The target is a DinB family protein from unclassified candidate division Zixibacteria.

Target sequence: MNEKFLSPKQLFSYLEEIHKLNLAALELVPSDRLNYRPVKELYSLGDLFKHLYANQKFYITVAKLGKMNISDYKKFMAESPETKEDLRQYLLSTFSETKELFKDEKIFSKKISTIAGIRSVFHLFIGELEHQIHHLAQIYTYVRMLGIKPPDSGYFMGIESK

Starting minibinder sequence: GKEYQENTLKFIFNLSDKFFEGTLNGLSKVDAKNINEEIIKMLKEDKEKSKKAFRKRFSDFSEEMLEKADKKADELYNDDIKLAEEILAKQ

Computed backbone of the complex, before any changes:
Amino acid sequence: MNEKFLSPKQLFSYLEEIHKLNLAALELVPSDRLNYRPVKELYSLGDLFKHLYANQKFYITVAKLGKMNISDYKKFMAESPETKEDLRQYLLSTFSETKELFKDEKIFSKKISTIAGIRSVFHLFIGELEHQIHHLAQIYTYVRMLGIKPPDSGYFMGIESK
Amino acid sequence: GKEYQENTLKFIFNLSDKFFEGTLNGLSKVDAKNINEEIIKMLKEDKEKSKKAFRKRFSDFSEEMLEKADKKADELYNDDIKLAEEILAKQ
Repeated sequence: MNEKFLSPKQLFSYLEEIHKLNLAALELVPSDRLNYRPVKELYSLGDLFKHLYANQKFYITVAKLGKMNISDYKKFMAESPETKEDLRQYLLSTFSETKELFKDEKIFSKKISTIAGIRSVFHLFIGELEHQIHHLAQIYTYVRMLGIKPPDSGYFMGIESK
Repeated sequence: GKEYQENTLKFIFNLSDKFFEGTLNGLSKVDAKNINEEIIKMLKEDKEKSKKAFRKRFSDFSEEMLEKADKKADELYNDDIKLAEEILAKQ
């Protein structure tokens, strides 16, 4: 049996698992606590969710265009979903675009010029997964500061395919 | 095969390490002693849960590989718990 490591399908399944955890965490946050920030120098909880998915929108756009434009990054980071419902729809619509992107597996071998050198689209989305996981842990810390138990993550050593 | 299982283990523990980096980063930026104590308690409880979760998800892996995963989980959690306790001690 030939098993290749790691396929775009497998990468998508990990991104989807993290997306589900982000949604579960968002639903736990009361609407009037989204502006919470532990200290003024940090993102608010709502800004953190938005930052994560604005970053994902950027990489979707990079994959589609075949190049990185700083103006696209700035555009997405300037978006400002204001209510919990706006933020929920922002997460859902962004991930829907990621799901559609992953249906075209040949896009992931495209080469993109980056500040750090030439990277495949696949490599960029490995970085997106790592970025999502790092900030999911920060979201969990914020949720605990609100007195709420965050969703179980299995600490990704036992991330289940769903 | 064995190479696939090794690569999977390496990948999963890299993801776990990124999660711990985010957790420790949060602890170090916020002077919230009671929350930091709760996070340390969670890390201690989650070590055994994570071993069980890994074994369930990758139950078709060899016992040699599952034992290697257990050892890596012990190392990762113990190292990160120690770092979290050092952060707490400075608060």

Each effect reported here reflects how a model rates a predicted interface, so structures and outcomes alike are computed, not measured.

With the starting design as the reference, what does F19->V in the binder's first helix do?

Prediction: Binding is predicted to be severely impaired. Binder F19 rests against a largely hydrophobic patch formed by target I133, L136, A137, Y140, Y155 and F156, and the mutant cannot be placed reliably on the target. Valine is also nonpolar, but is probably too short to span this patch.

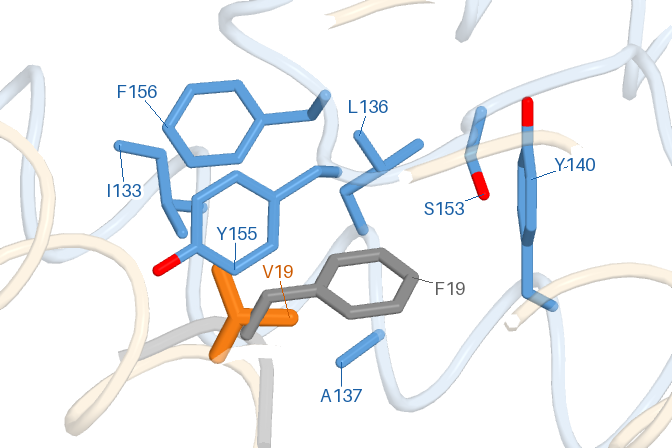
Binder F19->V near target I133, L136, Y140 and F156, with the old side chain gray, the new one orange and target residues blue. The close-ups each come from a single predicted structure, whose polar contacts are dashed; the text goes by what most predictions agree on, which may be fewer bonds.

How does the binder fare with Y4->I in its first helix and A32->R in the following loop?

Prediction: This is a far poorer predicted binder, with no dependable bound structure. In the reference, binder Y4 lies against target F5, while A32 has no consistent partner. Losing the contact between aromatic rings may matter, but neither mutation is tested alone.

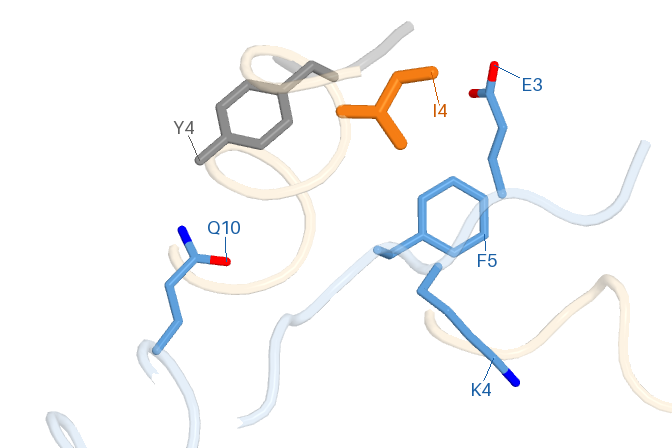
Binder Y4->I with target E3, K4, F5 and Q10.

What happens with binder F19->Q?

Prediction: The mutation is predicted to impair binding greatly, and the binder's position becomes uncertain. Glutamine reaches farther than valine, but its polar amide is presumably a poor substitute for a ring beside target I133 and L136.

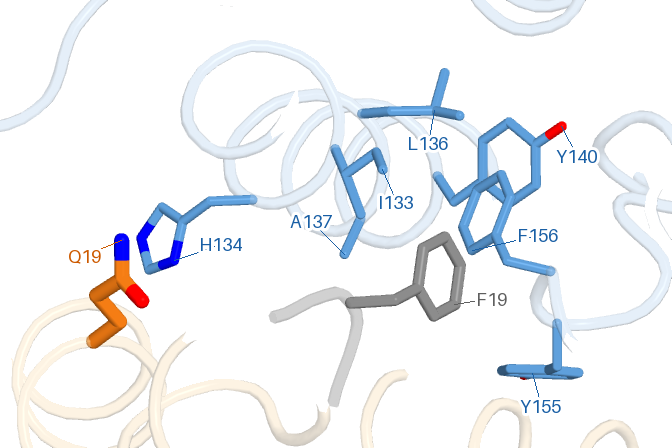
Binder F19->Q, overlaid on the reference pose, with target I133, L136, A137 and Y140.

What is the effect of binder F19->Y?

Prediction: The mutant is a much poorer predicted binder, and no convincing complex emerges. Tyrosine keeps the ring and adds only a hydroxyl, which suggests that the target patch lacks either the room or a hydrogen-bond partner for that group.

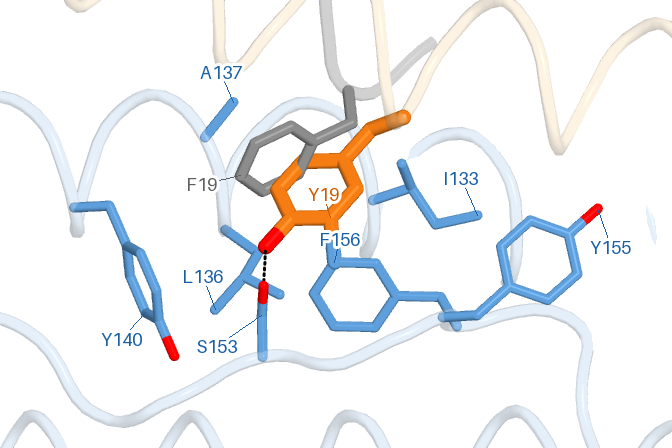
Binder F19->Y among target I133, L136, Y140, Y155 and F156.

What does F20->D, one position along the binder's first helix, do?

Prediction: It is predicted to impair binding sharply. Binder F20 has no stable contact with the target and the mutant has no trustworthy placement, so contacts do not explain the loss. Exchanging a large nonpolar ring for a short, charged side chain might disturb the binder's own packing.

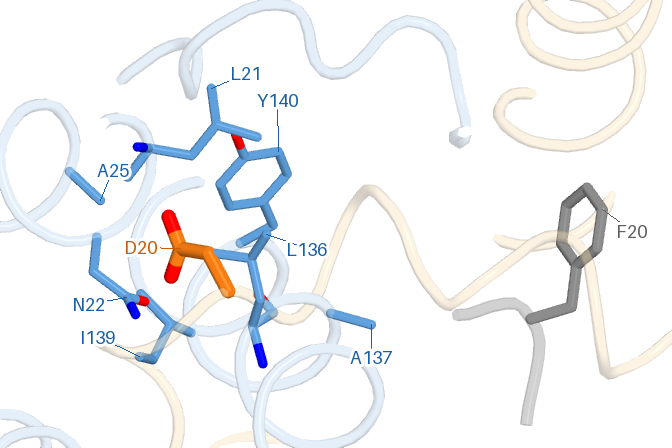
Binder F20->D, superimposed on the reference pose, with target L21, A25, L136 and Y140.

How does pairing Y4->R with R57->K in the binder's second helix turn out?

Prediction: The pair gives a far poorer predicted binder whose docking is unresolved. In the reference, binder Y4 touches target F5, and binder R57 forms a salt bridge with target E17 while lying along G158, I159 and E160. Lysine retains the charge at 57 with less reach, and arginine puts a charge where a ring was at 4. Either could contribute.

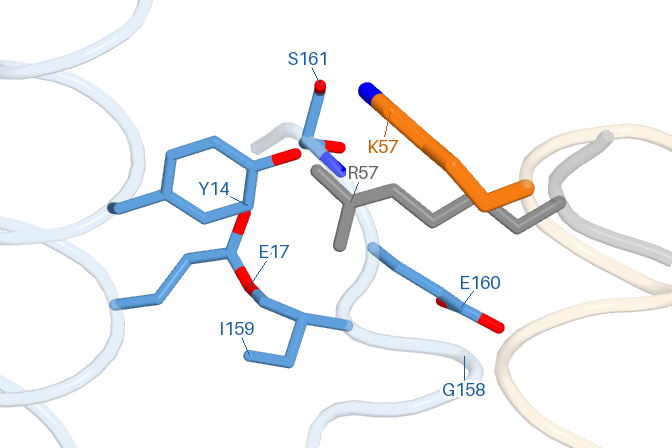
Binder R57->K, overlaid on the reference pose, with target E17, G158, I159 and E160.

What comes of F54->L in the binder's second helix?

Prediction: Predicted binding is essentially unchanged, and the mutation is not kept. Binder F54 leans on target M157, whereas the smaller leucine finds no lasting partner. Elsewhere, binder F11 gains a contact with target I126. The lost contact may be minor, or the gain may offset it.

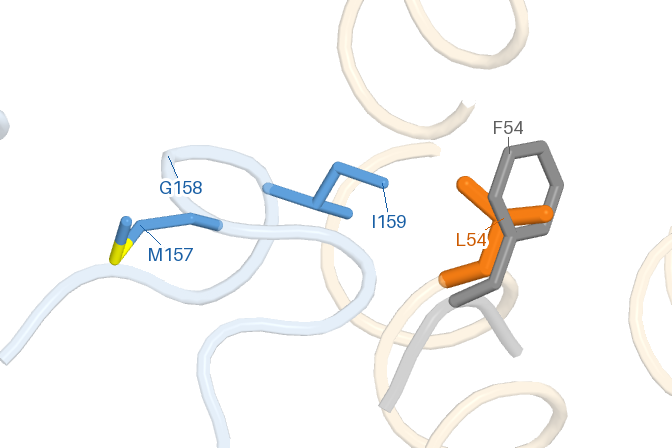
Binder F54->L beside target M157, G158 and I159.

How does binder F19->I compare with the reference?

Prediction: It is a much poorer predicted binder, with no settled position on the target. Isoleucine is hydrophobic, but it branches near the backbone and has no flat ring. The patch around target I133 and L136 appears to select for shape as well as nonpolar character.

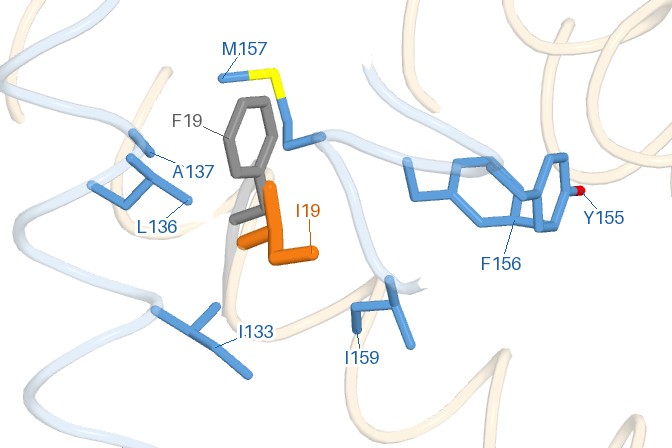
Binder F19->I with target I133, L136, A137, Y155 and F156.

What if the binder carries L43->V in its second helix and F58->I in the loop beyond it?

Prediction: Together they are predicted to impair binding heavily. In the reference, binder L43 makes no regular target contact and F58 only grazes target M157, so the interface offers little explanation for the mutant's uncertain placement. Two smaller side chains could loosen the binder's core.

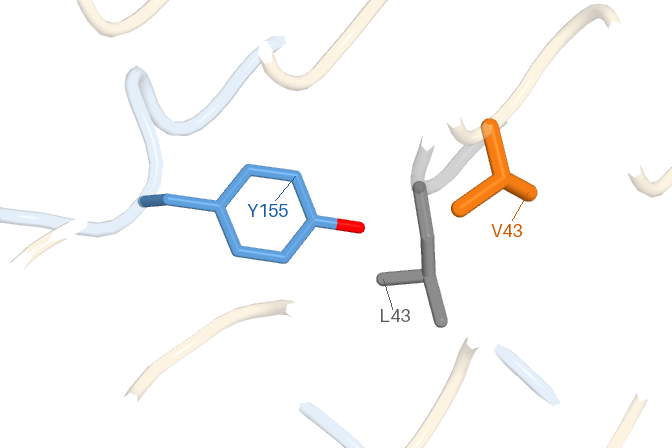
Binder L43->V, superimposed on the reference pose, with target Y155.

What does A53->K in the binder's second helix do?

Prediction: The result is a far poorer predicted binder, lacking a reliable bound arrangement. Binder A53 only brushes target G158, which leaves the cause unclear. A long, positively charged side chain may be unwelcome beside this target loop.

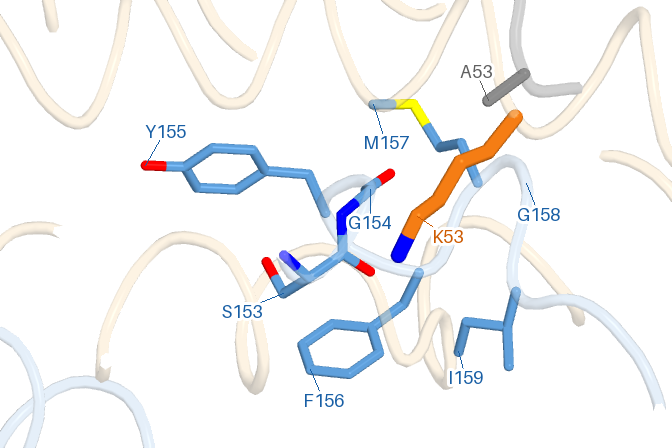
Binder A53->K, overlaid on the reference pose, with the target loop from S153 to I159.

What happens when binder A53->Y is combined with R57->Y?

Prediction: Predicted binding stays about level, so the starting design remains the reference. Binder Y53 now rests on target D152, while Y57 gives up the salt bridge to target E17 and only skims G158. The hydrogen bond from binder N25 to target Q138 also disappears. The new packing may balance these losses, and the tolerated tyrosine suggests that bulk alone does not explain the effect of A53->K.

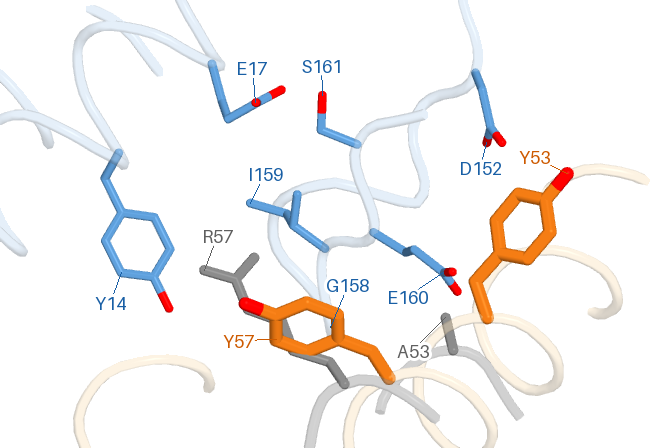
Binder A53->Y and R57->Y with target E17, D152, G158, I159 and E160.

How does the binder respond to F11->S in its first helix plus D46->P in its second?

Prediction: Binding is predicted to be greatly impaired, and the complex is no longer well defined. In the reference, binder F11 nestles against target F5, L6 and Y14, while D46 has no steady partner. Small, polar serine would give up that packing and proline could distort the helix, but their effects cannot be separated here.

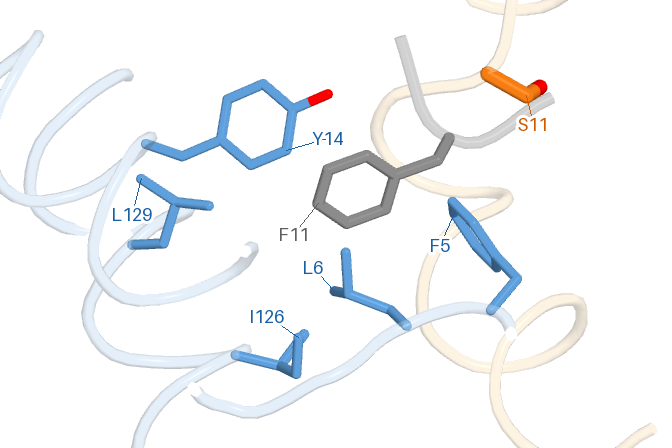
Binder F11->S, superimposed on the reference pose, with target F5, L6 and Y14.

What is the effect of binder F19->D?

Prediction: Aspartate makes a far poorer predicted binder that cannot be docked with confidence. It removes the ring and would bring a negative charge to target I133, L136 and A137, where shielding that charge from water is likely to be costly.

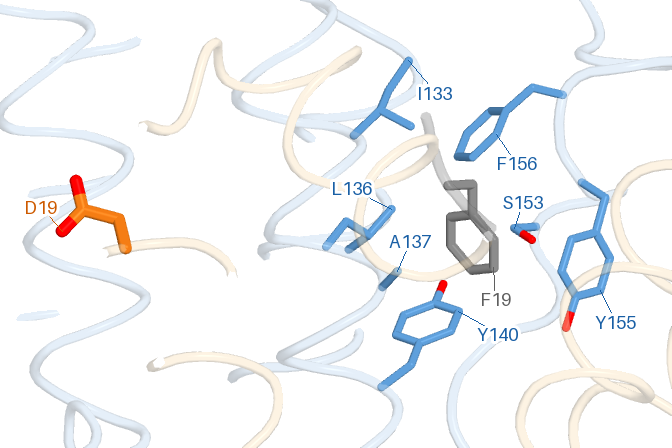
Binder F19->D, overlaid on the reference pose, with target I133, L136, A137 and Y140.

What do F20->H and N25->E, both in the binder's first helix, do together?

Prediction: They are predicted to improve binding greatly, and this mutant becomes the reference. Binder N25 hydrogen-bonds to target Q138 alone, whereas E25 bonds to both H134 and Q138, plausibly because glutamate is longer and has two accepting oxygens. Binder H20 lightly touches target Y155, where F20 has no consistent contact. Neither mutation is tested alone, so the gain belongs to the pair.

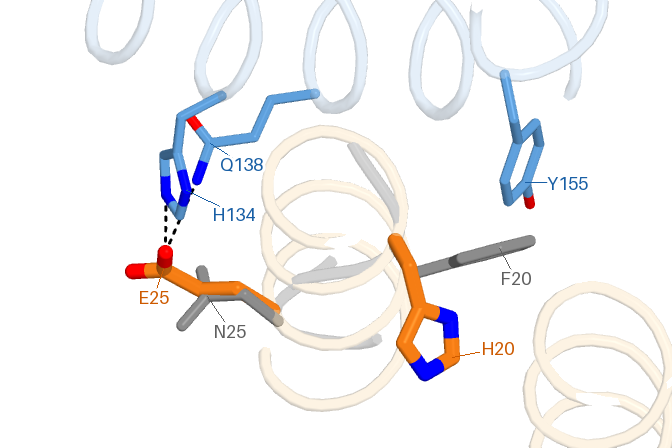
Binder F20->H and N25->E with target H134, Q138 and Y155.

Against this reference, how does the binder fare with G22->W in its first helix and D46->A in its second?

Prediction: It is a much poorer predicted binder, and both mutations are dropped. Binder G22 sits lightly against target H134, A137 and Q138. Tryptophan presses on target I133, H134 and A137, but binder E25 loses both hydrogen bonds and binder L27 loses contact with target T141. In this reference, binder D46 forms salt bridges with target R144 and K149, close to the like-charged D152, while alanine merely brushes D152.

Binder F11 does gain a contact with target L129, and binder S50 a hydrogen bond to the backbone of target G154. The large ring may push E25 away from its partners, the missing salt bridges may be costly, or both.

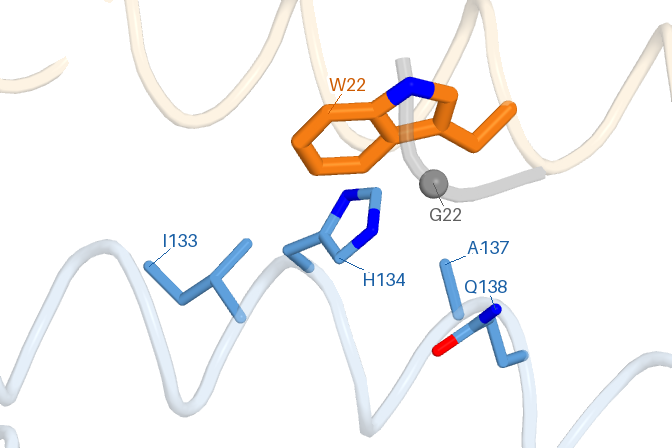
Binder G22->W with target I133, H134, A137 and Q138.

What if F19->Y is paired with Y77->S in the binder's third helix?

Prediction: The combination is predicted to impair binding severely, with no credible bound structure, so the reference stands. There, binder F19 contacts target I133, L136, A137, Y140, S153 and F156, and binder Y77 lies against target Y155. Given its effect on the starting design, F19->Y may suffice to explain the loss, leaving the cost of Y77->S unknown.

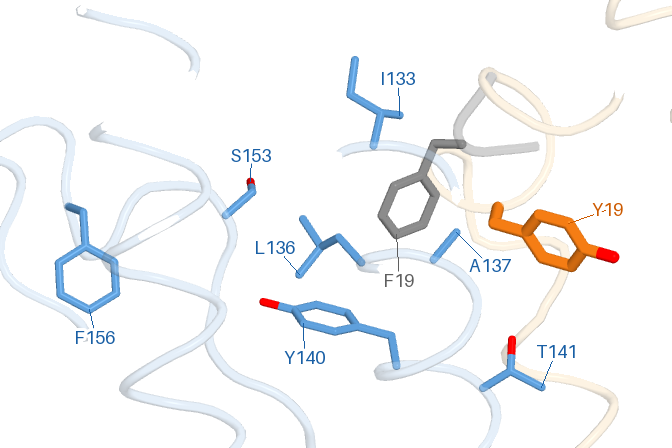
Binder F19->Y with target I133, L136, A137, Y140 and F156.

What does G26->V in the binder's first helix do?

Prediction: It is predicted to improve binding and is carried forward. Binder G26 makes only glancing contact with target T141 and M145, whereas valine fits against Q138, T141, Y142 and M145. Binder L43 also gains a contact with target R144, while binder L27 loses its contact with T141. The compact nonpolar side chain probably fills space that glycine leaves empty.

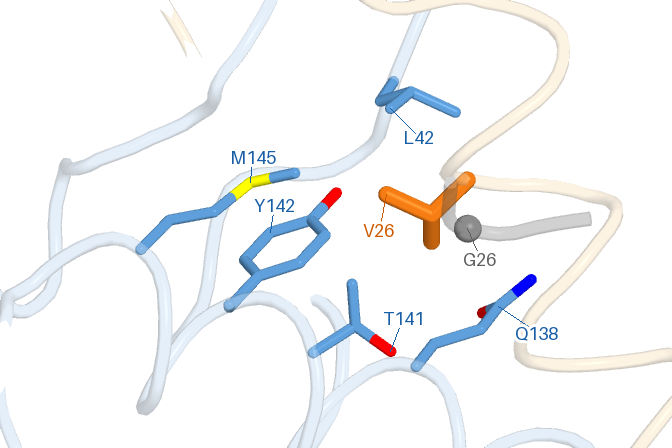
Binder G26->V with target L42, Q138, T141, Y142 and M145.

The best design overall carries F20->H, N25->E and G26->V. It is a far better predicted binder than the starting design, and its interface is modelled with confidence.

Final sequence: GKEYQENTLKFIFNLSDKFHEGTLEVLSKVDAKNINEEIIKMLKEDKEKSKKAFRKRFSDFSEEMLEKADKKADELYNDDIKLAEEILAKQ

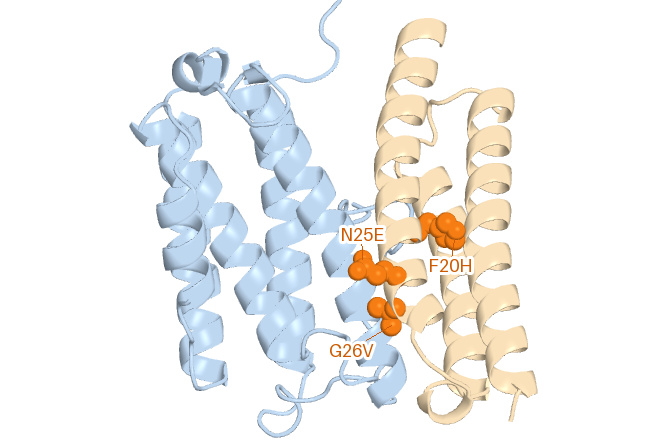
The final complex, with the target pale blue, the binder pale orange and the side chains that differ from the start shown as orange spheres.

For this target, the predictions favor a first helix built around phenylalanine at binder position 19, facing target I133, L136, A137 and Y140. They also favor valine at 26 against target T141, Y142 and M145, and the pairing of glutamate at 25 with histidine at 20. In the final model, binder E25 hydrogen-bonds to target H134 and Q138, and binder H20 to target Y155.

Less direct evidence, from double mutants, supports keeping aromatic rings at binder positions 4 and 11 near target F5, glycine at 22 beside target H134, and aspartate at 46 opposite target R144. Binder F54 can give way to leucine, and the R57 salt bridge appears dispensable when tyrosines occupy both 53 and 57.

The predictions argue most consistently against replacing binder F19, whether with a branched, polar or charged side chain or even with tyrosine. They also disfavor aspartate at 20, lysine at 53, and shrinking L43 and F58 together, so a binder position with little target contact is not necessarily free to change.